Changing a nanobody against a PRC-barrel domain-containing protein

The target was a PRC-barrel domain-containing protein from unclassified Spirochaetota.

Target sequence: MADFTFNGKILKNRTGQKMGEIDRTFIRAWNSSKLGEIDRKSIRNAQSKKVAEFDGKVVKDDLGNKLAAIQDIQKLIEGPTGMPLVAMWYFFVRK

Starting nanobody, numbered sequentially along the chain: QVQLVESGGGLVQAGGSLRLSCAASGYSIDTYAVGWFRQAPGKEREGVAAMRISDGLRLYADSVKGRFTISRDKGKNTVYLQMDSLKPEDTATYYCAAAEYFGFGSGDTQWGQGTQVTVSS

Backbone model:
């Protein structure tokens, strides 16, 4: 059972409260401020520094260490898969 | 039961500084993010600053960037908000927040009682 839902733009928790969103390539928090951004394979922080990458199966940090498999992320967040889903996990769900 | 207790608020002249503290009276095993929110009379509560404990990911409202700094003292289980170059529009009740997730969903967030910050011109 997924604790979060993502509709392709907005991430919500199980009670329907907005946790964050994606605006084109920008990841924005509850205050609409830019928290980070994505491109085809990379997740970047608010200073555009690469902090993670996703190859379609595995998310790795900038040193190459595995952070998660997409299947584990999909257990936590119901919604369209892909780079936006991974970003929602990275910034708002990852502990 | 964890209780969050804010301190350090008060009256200050514009351009001055204050440091807010938030002490937990115990440990929450599910706290992975901490932050500061504020609410002025007649307005919605808004996020000011937040930090994820595991990797230090930080977020600031655009209105406070460069002036406010969130930090944490691991040894004392205490979160701080350093507020510099204060403006009258920073006047509000400031609340400490602790949450399982960085998004700070209201159902997932523990709040302190609040501390008043008043900035006079």
């Amino acid at each position: 059972m997924a604790d979060f839902t993502f509709n392709g733009k907005i991430l919500k928790n199980r009670t329907g409260q907005k946790m964050g969103e994606i605006d084109r390539t920008f990841i924005r928090a509850w205050n609409s401020s830019k928290l980070g951004e994505i491109d085809r394979k990379s997740i970047r922080n608010a200073q555009s520094k690469k902090v993670a990458e996703f190859d379609g199966k595995v998310v790795k940090d900038d040193l190459g260490n595995k952070l998660a498999a997409i299947q584990d992320i999909q257990k936590l967040i119901e919604g369209p898969t892909g780079m936006p889903l991974v970003a929602m996990w990275y910034f708002f769900v990852r502990k | 039961q964890v209780q969050l207790v804010e301190s350090g608020g008060g009256l200050v002249q514009a351009g001055g500084s204050l440091r807010l503290s938030c002490a937990a009276s115990g440990y929450s095993i599910d706290t992975y993010a901490v932050g500061w929110f504020r609410q002025a009379p007649g307005k919605e509560r808004e996020g000011v600053a937040a930090m994820r404990i595991s990797d230090g990911l930080r977020l600031y409202a655009d209105s406070v960037k460069g002036r406010f700094t969130i930090s944490r003292d691991k040894g004392k289980n205490t979160v701080y908000l350093q507020m510099d170059s204060l403006k009258p529009e920073d006047t509000a009740t400031y609340y400490c927040a602790a949450a399982e997730y960085f998004g700070f969903g209201s159902g997932d967030t523990q709040w302190g009682q609040g501390t008043q910050v008043t900035v006079s011109s």

Every structure and outcome here came from computation, and none was measured in an assay.

1. With glycine 105 to alanine and serine 106 to threonine in place, predicted binding rose. In the binder's CDR3, Gly105 had only grazed the target, whereas Ala105 rested against the target's Gln17. Thr106 gave up the hydrogen bonds that Ser106 had made to that glutamine. The binder's Leu59 and Tyr101 gained contact with the target's Ser33 and Met19, respectively, while its Tyr32 left the target's Lys95. Better packing may have outweighed the lost bonds. Both changes were kept, making this mutant the incumbent.

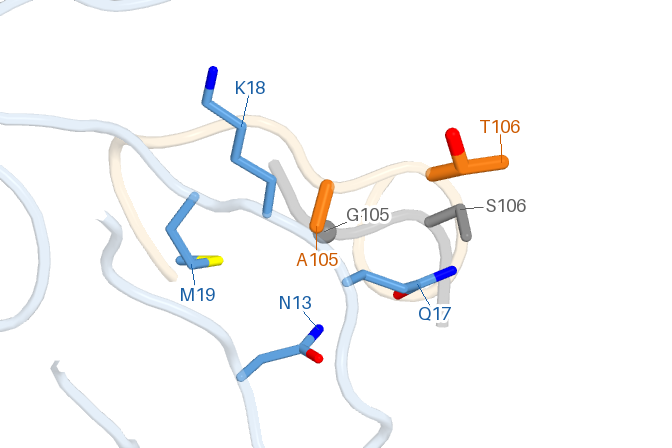
Glycine 105 to alanine and serine 106 to threonine near the target's Asn13, Gln17 and Met19, with old side chains gray, new ones orange and target residues blue. These views use one predicted model apiece and draw its polar contacts as dashes; the text counts only contacts that most of the models share.

2. The mutant with tyrosine 101 to isoleucine and glycine 107 to asparagine was predicted to bind far less tightly than the incumbent. The binder's Tyr101 had lain against the target's Phe4, Met19, Val93 and Lys95, and its Gly107 backbone had hydrogen-bonded to the target's Gln17. The mutant could not be placed reliably. Isoleucine may have lacked the ring's reach, or asparagine may have disturbed the loop.

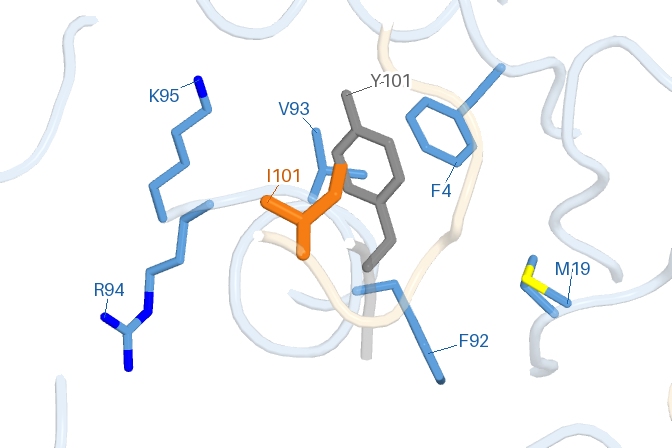
Tyrosine 101 to isoleucine, with the target's Phe4, Met19, Val93 and Lys95.

3. Modelling tyrosine 101 to arginine and aspartate 108 to alanine suggested much poorer binding. No dependable arrangement of the complex emerged. Arginine would bring a positive charge to a largely nonpolar patch beside the target's Lys95, and alanine could not keep the side-chain hydrogen bonding available to the binder's Asp108, which had bonded to the target's Asn13. Either could have mattered.

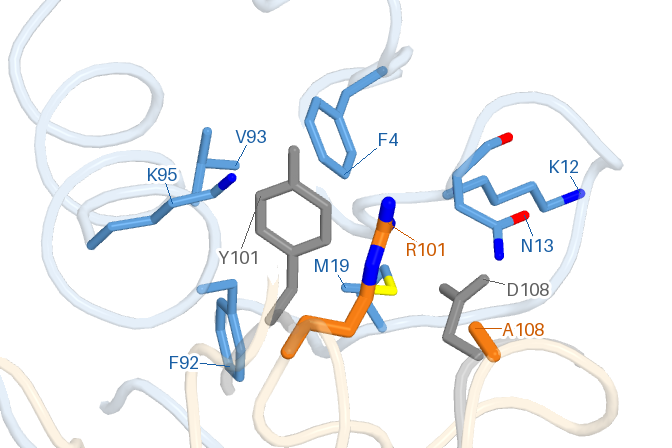
Tyrosine 101 to arginine and aspartate 108 to alanine, laid onto the earlier design's pose near the target's Phe4, Asn13, Met19 and Lys95.

4. With arginine 52 to tryptophan and leucine 57 to tyrosine in CDR2, predicted binding fell steeply. The binder's Arg52 had hydrogen-bonded to the backbone of the target's Tyr90, Phe91 and Arg94, despite the like charge of Arg94. Its Leu57 had nestled against the target's Leu35 and Phe91. The mutant's position was uncertain, but tryptophan could hardly reproduce arginine's spread of hydrogen-bond donors, and tyrosine may have crowded the leucine's site.

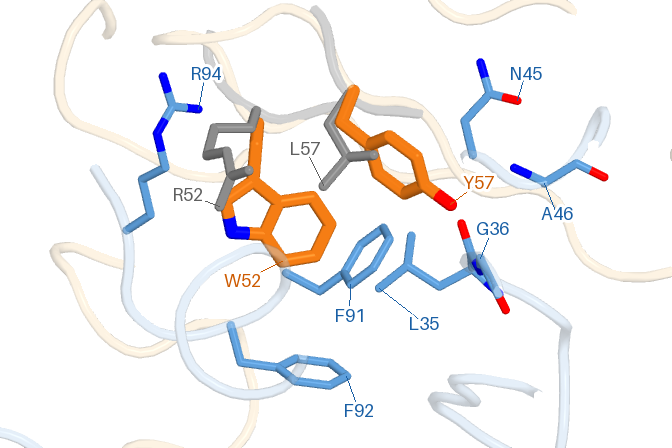
Arginine 52 to tryptophan and leucine 57 to tyrosine, laid onto the earlier design's pose near the target's Leu35, Phe91 and Arg94.

5. The mutant with aspartate 55 to asparagine, leucine 59 to isoleucine and phenylalanine 102 to leucine was expected to bind far more weakly than the incumbent. The binder's Asp55 had formed a salt bridge with the target's Arg94, and its Leu59 had covered the target's Trp30, Ser33 and Leu35. Its Phe102 had also touched Leu35, with a backbone hydrogen bond to the target's Phe92. These conservative-looking changes left no trustworthy complex, perhaps because they removed a charge and reshaped the packing together.

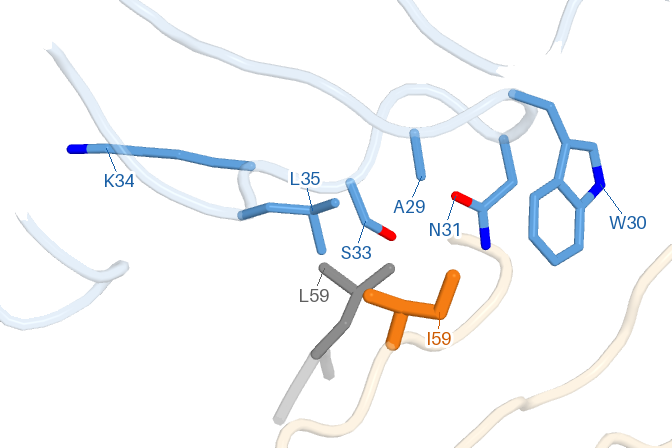
Leucine 59 to isoleucine, with the target's Trp30, Ser33 and Leu35.

6. Calculations on phenylalanine 104 to valine and aspartate 108 to methionine pointed to much poorer binding. The binder's Phe104 had only brushed the target's Trp30, while its Asp108 had bonded to the target's Asn13. The mutant found no convincing placement. Methionine is a poor hydrogen-bond partner, and the phenylalanine ring may have supported CDR3 in ways its light contact did not reveal.

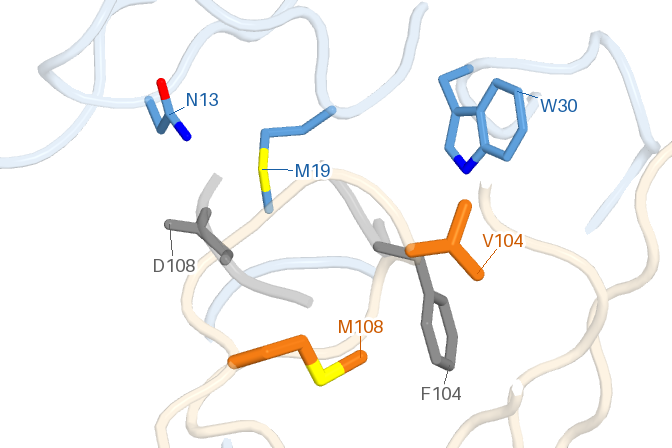
Phenylalanine 104 to valine and aspartate 108 to methionine, with the target's Asn13, Met19 and Trp30.

7. With alanine 105 to valine and aspartate 108 to asparagine in place, computed binding dropped sharply. The binder's Val105 reached the target's Met19 as well as Gln17, and its Phe102 gained packing on the target's Phe92. However, Asn108 merely grazed the target's Asn13, and the binder's Gly107 lost its bond to Gln17. The extra packing apparently did not make up for those hydrogen bonds.

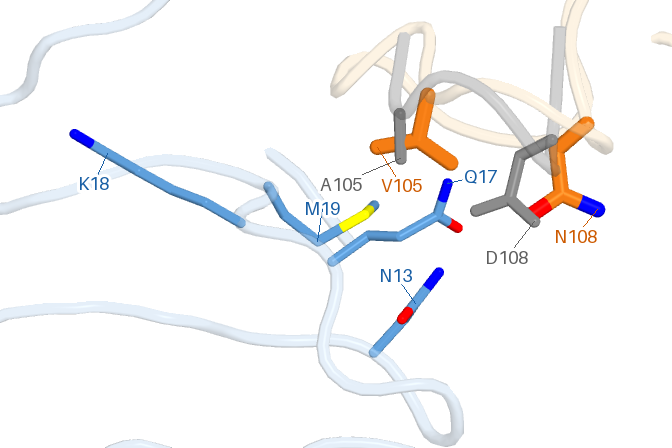
Alanine 105 to valine and aspartate 108 to asparagine, with the target's Asn13, Gln17 and Met19.

8. The mutant with aspartate 55 to glutamine and glycine 103 to asparagine was predicted to bind far less tightly than the incumbent. Its placement was unresolved. Glutamine, like asparagine earlier, lacked the charge for a salt bridge to the target's Arg94. The binder's Gly103 had sat lightly by the target's Met19 and Phe92, where a side chain may have found little room.

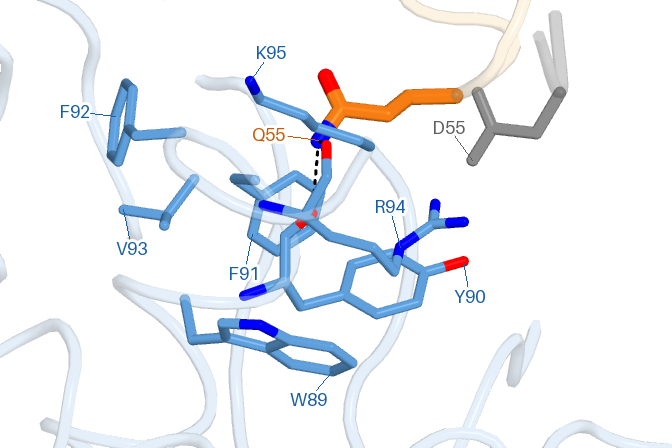
Aspartate 55 to glutamine, with the target's Tyr90, Phe91, Arg94 and Lys95.

9. Modelling serine 28 to threonine and alanine 105 to isoleucine suggested much weaker binding. Binder position 28, in CDR1, had no lasting target contact before or after. Ile105 traded the target's Gln17 for Asn13 and Met19. The binder's Tyr32 regained the target's Lys95, but its Leu57 left the target's Leu35, and its Gly107 and Asp108 lost their hydrogen bonds. As with valine, a branched side chain at 105 may have displaced the loop.

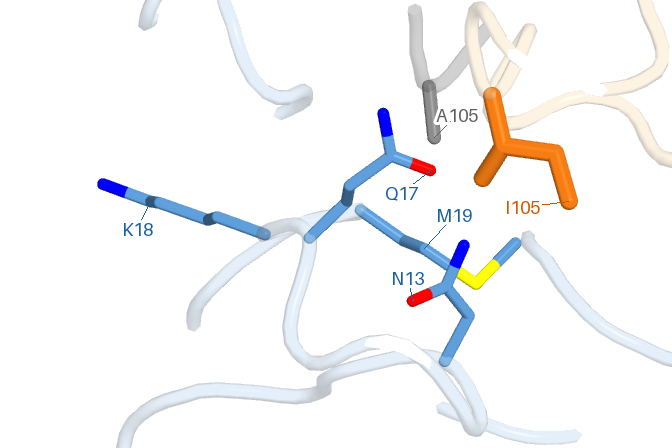
Alanine 105 to isoleucine, with the target's Asn13, Gln17 and Met19.

10. With leucine 59 to serine and aspartate 108 to arginine in place, predicted binding fell. The small, polar Ser59 only skimmed the target surface and no longer packed on its Trp30, and Arg108 made no lasting contact. The binder's Thr106 gained hydrogen bonds to the target's Gln17 as Gly107 lost its own, and the binder's Leu57 slipped off the target's Leu35. The new bonds may have cushioned the loss of nonpolar packing.

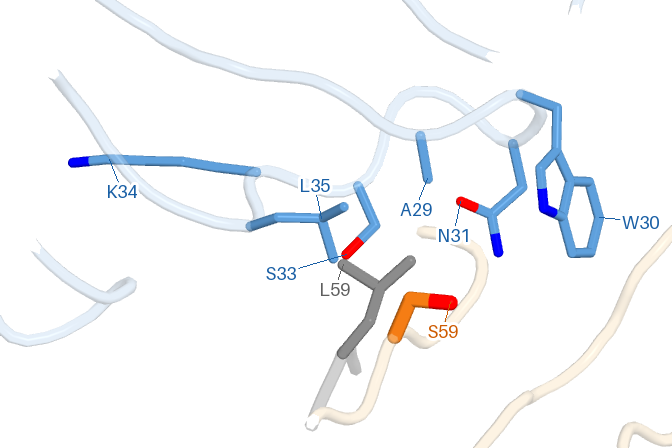
Leucine 59 to serine, with the target's Trp30, Ser33 and Leu35.

11. The mutant with serine 54 to lysine, leucine 59 to phenylalanine and threonine 106 to valine was expected to bind far less tightly than the incumbent. The binder's Ser54 had hydrogen-bonded to the backbone of the target's Lys95. Lys54 instead leaned on that residue and brought a positive charge near the target's Arg94. Phe59 kept the leucine's partners and added the target's Lys34. Val106 still only grazed the target's Gln17, and the binder's Ala105 stopped packing there. Repulsion and the lost bond were plausible causes.

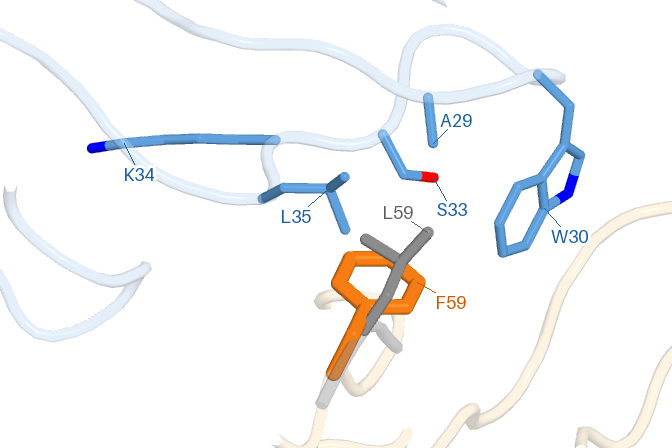
Leucine 59 to phenylalanine, with the target's Trp30, Ser33, Lys34 and Leu35.

12. Calculations on tyrosine 101 to leucine and phenylalanine 102 to valine indicated much poorer binding. No reliable complex was obtained. Both new side chains were hydrophobic, but smaller than the rings that had met the target's Phe4, Met19, Val93, Lys95 and Leu35. Size and shape probably mattered here as well as nonpolar character.

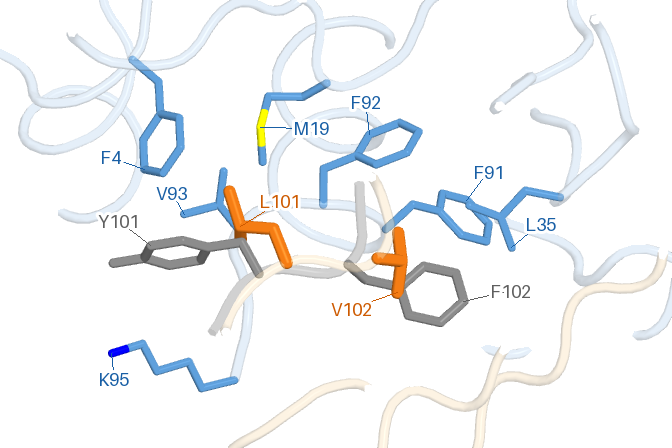
Tyrosine 101 to leucine and phenylalanine 102 to valine, laid onto the earlier design's pose near the target's Phe4, Met19, Leu35 and Val93.

13. With serine 54 to aspartate and phenylalanine 104 to tyrosine in place, modelled binding fell a long way. The mutant had no well-defined position. Aspartate might seem suited to the target's Arg94 and Lys95, but it cannot donate a hydrogen bond as the binder's Ser54 may have done to the Lys95 backbone. Tyrosine also added a hydroxyl to a ring near the target's Trp30, so the cause remained open.

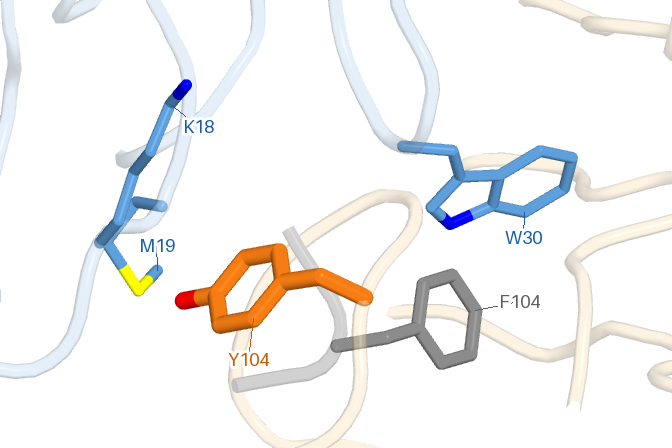
Phenylalanine 104 to tyrosine, laid onto the earlier design's pose near the target's Lys18, Met19 and Trp30.

14. The mutant with tyrosine 32 to leucine and arginine 58 to threonine was predicted to bind more tightly than the incumbent. Neither residue at binder position 32, in CDR1, held a lasting target contact, and both residues at 58, in CDR2, only brushed the target's Leu35. The contacts did not explain the gain. Both changes were carried forward in the new incumbent.

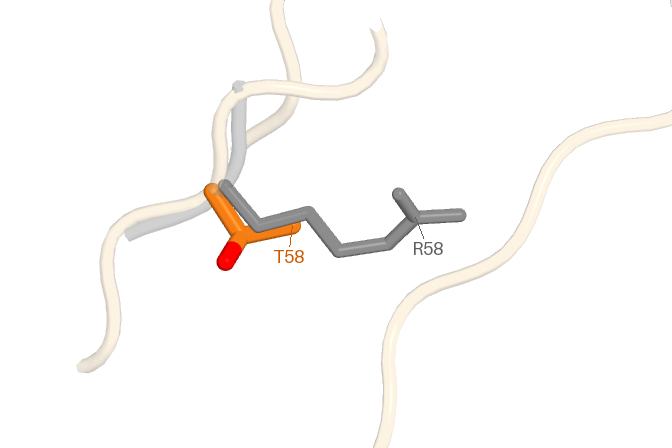
Arginine 58 to threonine, with no target residue close enough to be drawn.

15. Modelling serine 54 to methionine, tyrosine 101 to aspartate and glycine 103 to lysine suggested far poorer binding. The mutant could not be positioned with confidence. Methionine removed the hydroxyl by the target's Lys95 backbone, aspartate put a charge where a ring had met the target's Phe4, Met19 and Val93, and lysine added bulk beside the target's Phe92. Any of these could have contributed.

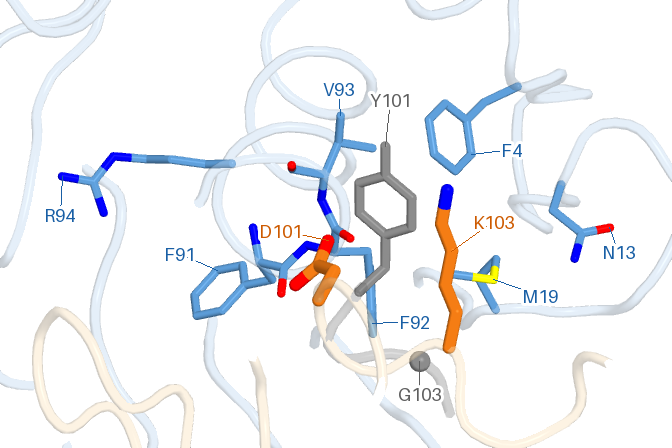
Tyrosine 101 to aspartate and glycine 103 to lysine, laid onto the earlier design's pose near the target's Phe4, Met19, Phe92 and Val93.

16. With tyrosine 101 to valine, phenylalanine 102 to leucine and aspartate 108 to tryptophan in place, predicted binding plunged. The structure of the complex was left in doubt. The binder again lost the rings that had faced the target's Phe4 and Leu35, along with the aspartate that had bonded to the target's Asn13. Smaller aliphatic side chains probably left that nonpolar surface poorly covered.

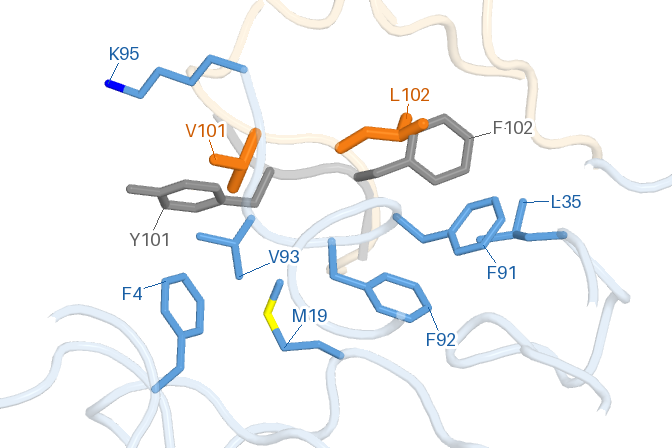
Tyrosine 101 to valine and phenylalanine 102 to leucine, with the target's Phe4, Met19, Leu35 and Val93.

17. The mutant with leucine 57 to isoleucine and phenylalanine 104 to tyrosine was expected to bind much less tightly than the incumbent. Ile57 abandoned the target's Leu35 and Phe91 and only grazed its Tyr90 and Arg94. Tyr104 made faint contact with the target's Trp30, on which Phe104 had packed in this incumbent. The binder's Ala50 also left Trp30, and its Gly107 and Asp108 lost their hydrogen bonds. Small differences in shape seemed to loosen much of the interface.

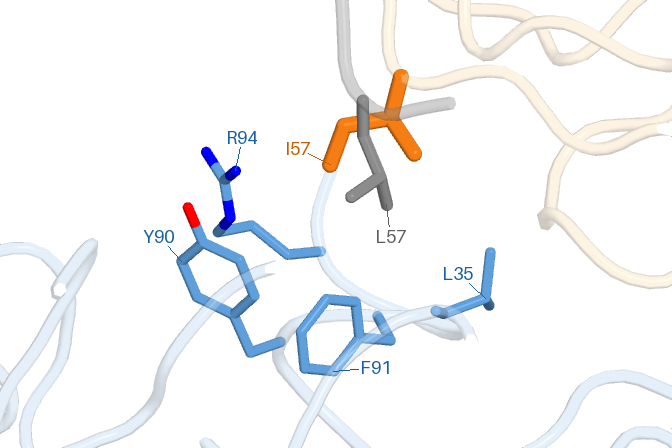
Leucine 57 to isoleucine, with the target's Leu35, Tyr90, Phe91 and Arg94.

18. Calculations on leucine 57 to valine and glycine 103 to leucine suggested far weaker binding. No credible placement emerged. Valine may have been too short to span the target's Leu35 and Phe91. Leucine at binder position 103, like asparagine and lysine before it, may have crowded the target's Met19 and Phe92 or restricted the loop's backbone.

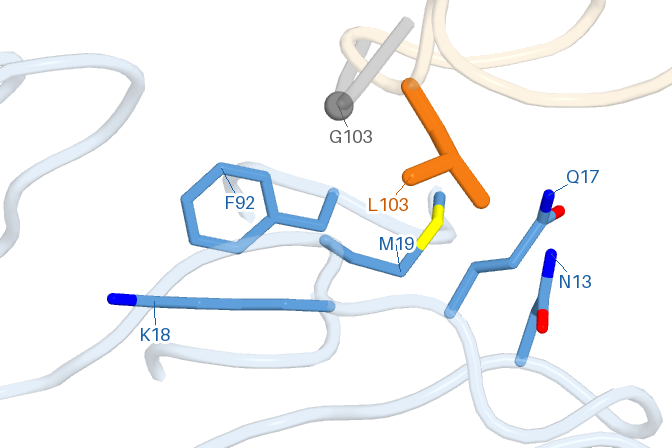
Glycine 103 to leucine, laid onto the earlier design's pose near the target's Met19 and Phe92.

19. With alanine 99 to serine, glutamate 100 to glutamine and threonine 109 to isoleucine in CDR3, predicted binding rose. Binder positions 99 and 109 had no lasting target contact before or after. Gln100 only brushed the target's Lys95, giving up the glutamate's packing and salt bridge, while the binder's Phe102 recovered its backbone hydrogen bond to the target's Phe92. The loop may have settled more favorably, though no single change could be credited. All three were kept.

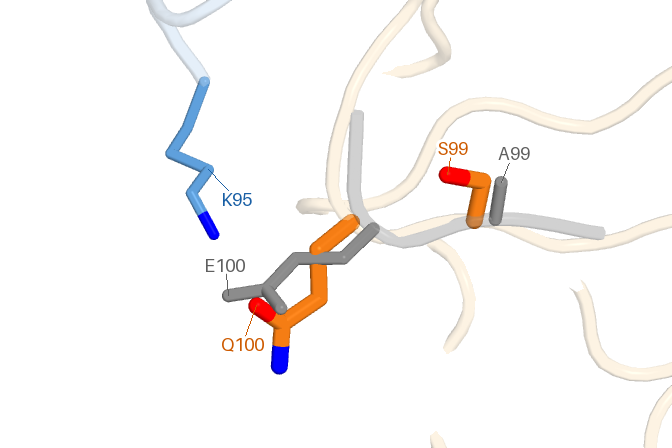
Glutamate 100 to glutamine and alanine 99 to serine, with the target's Lys95.

The best design overall was this last mutant, which combined the changes from mutants 1, 14 and 19. It was predicted to bind far better than the starting nanobody, with a confidently modelled interface.

Final sequence: QVQLVESGGGLVQAGGSLRLSCAASGYSIDTLAVGWFRQAPGKEREGVAAMRISDGLTLYADSVKGRFTISRDKGKNTVYLQMDSLKPEDTATYYCAASQYFGFATGDIQWGQGTQVTVSS

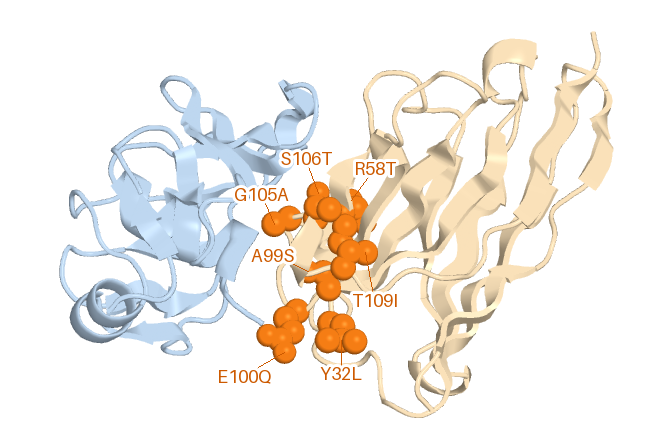
The whole final complex, with the target pale blue, the binder pale orange and side chains that differ from the start as orange spheres.

What did this target want? Every mutant carried several changes, so preferences at single positions remained inferences. The predictions favored aromatic rings in the binder's CDR3: Tyr101 against the target's Phe4, Met19, Val93 and Lys95, and Phe102 against its Leu35, with a backbone bond to its Phe92. They favored leucines at binder positions 57 and 59, covering the target's Leu35, Phe91 and Trp30, with the binder's Phe37 and Ala50 also meeting Trp30.

Around that core, the predictions favored specific polar partners. The binder's Arg52 and Ser54 bonded to the backbone near the end of the target chain, and its Asp55 paired with the target's Arg94. The backbones of the binder's Tyr60 and Gly107 bonded to the target's Ser33 and Gln17, respectively, and its Asp108 to the target's Asn13. Glycine at binder position 103, phenylalanine at 104 and a small alanine at 105 also appeared to suit the site.

The predictions argued against replacing the CDR3 rings, moving branching closer to the backbone at 57 or 59, adding bulk at 103 or 105, neutralizing Asp55, or placing a lysine at 54 near the target's Arg94. The binder's salt bridge to the target's Lys95 was dispensable. The predicted gains came from changes at the edge of the interface or outside it, with the core left intact.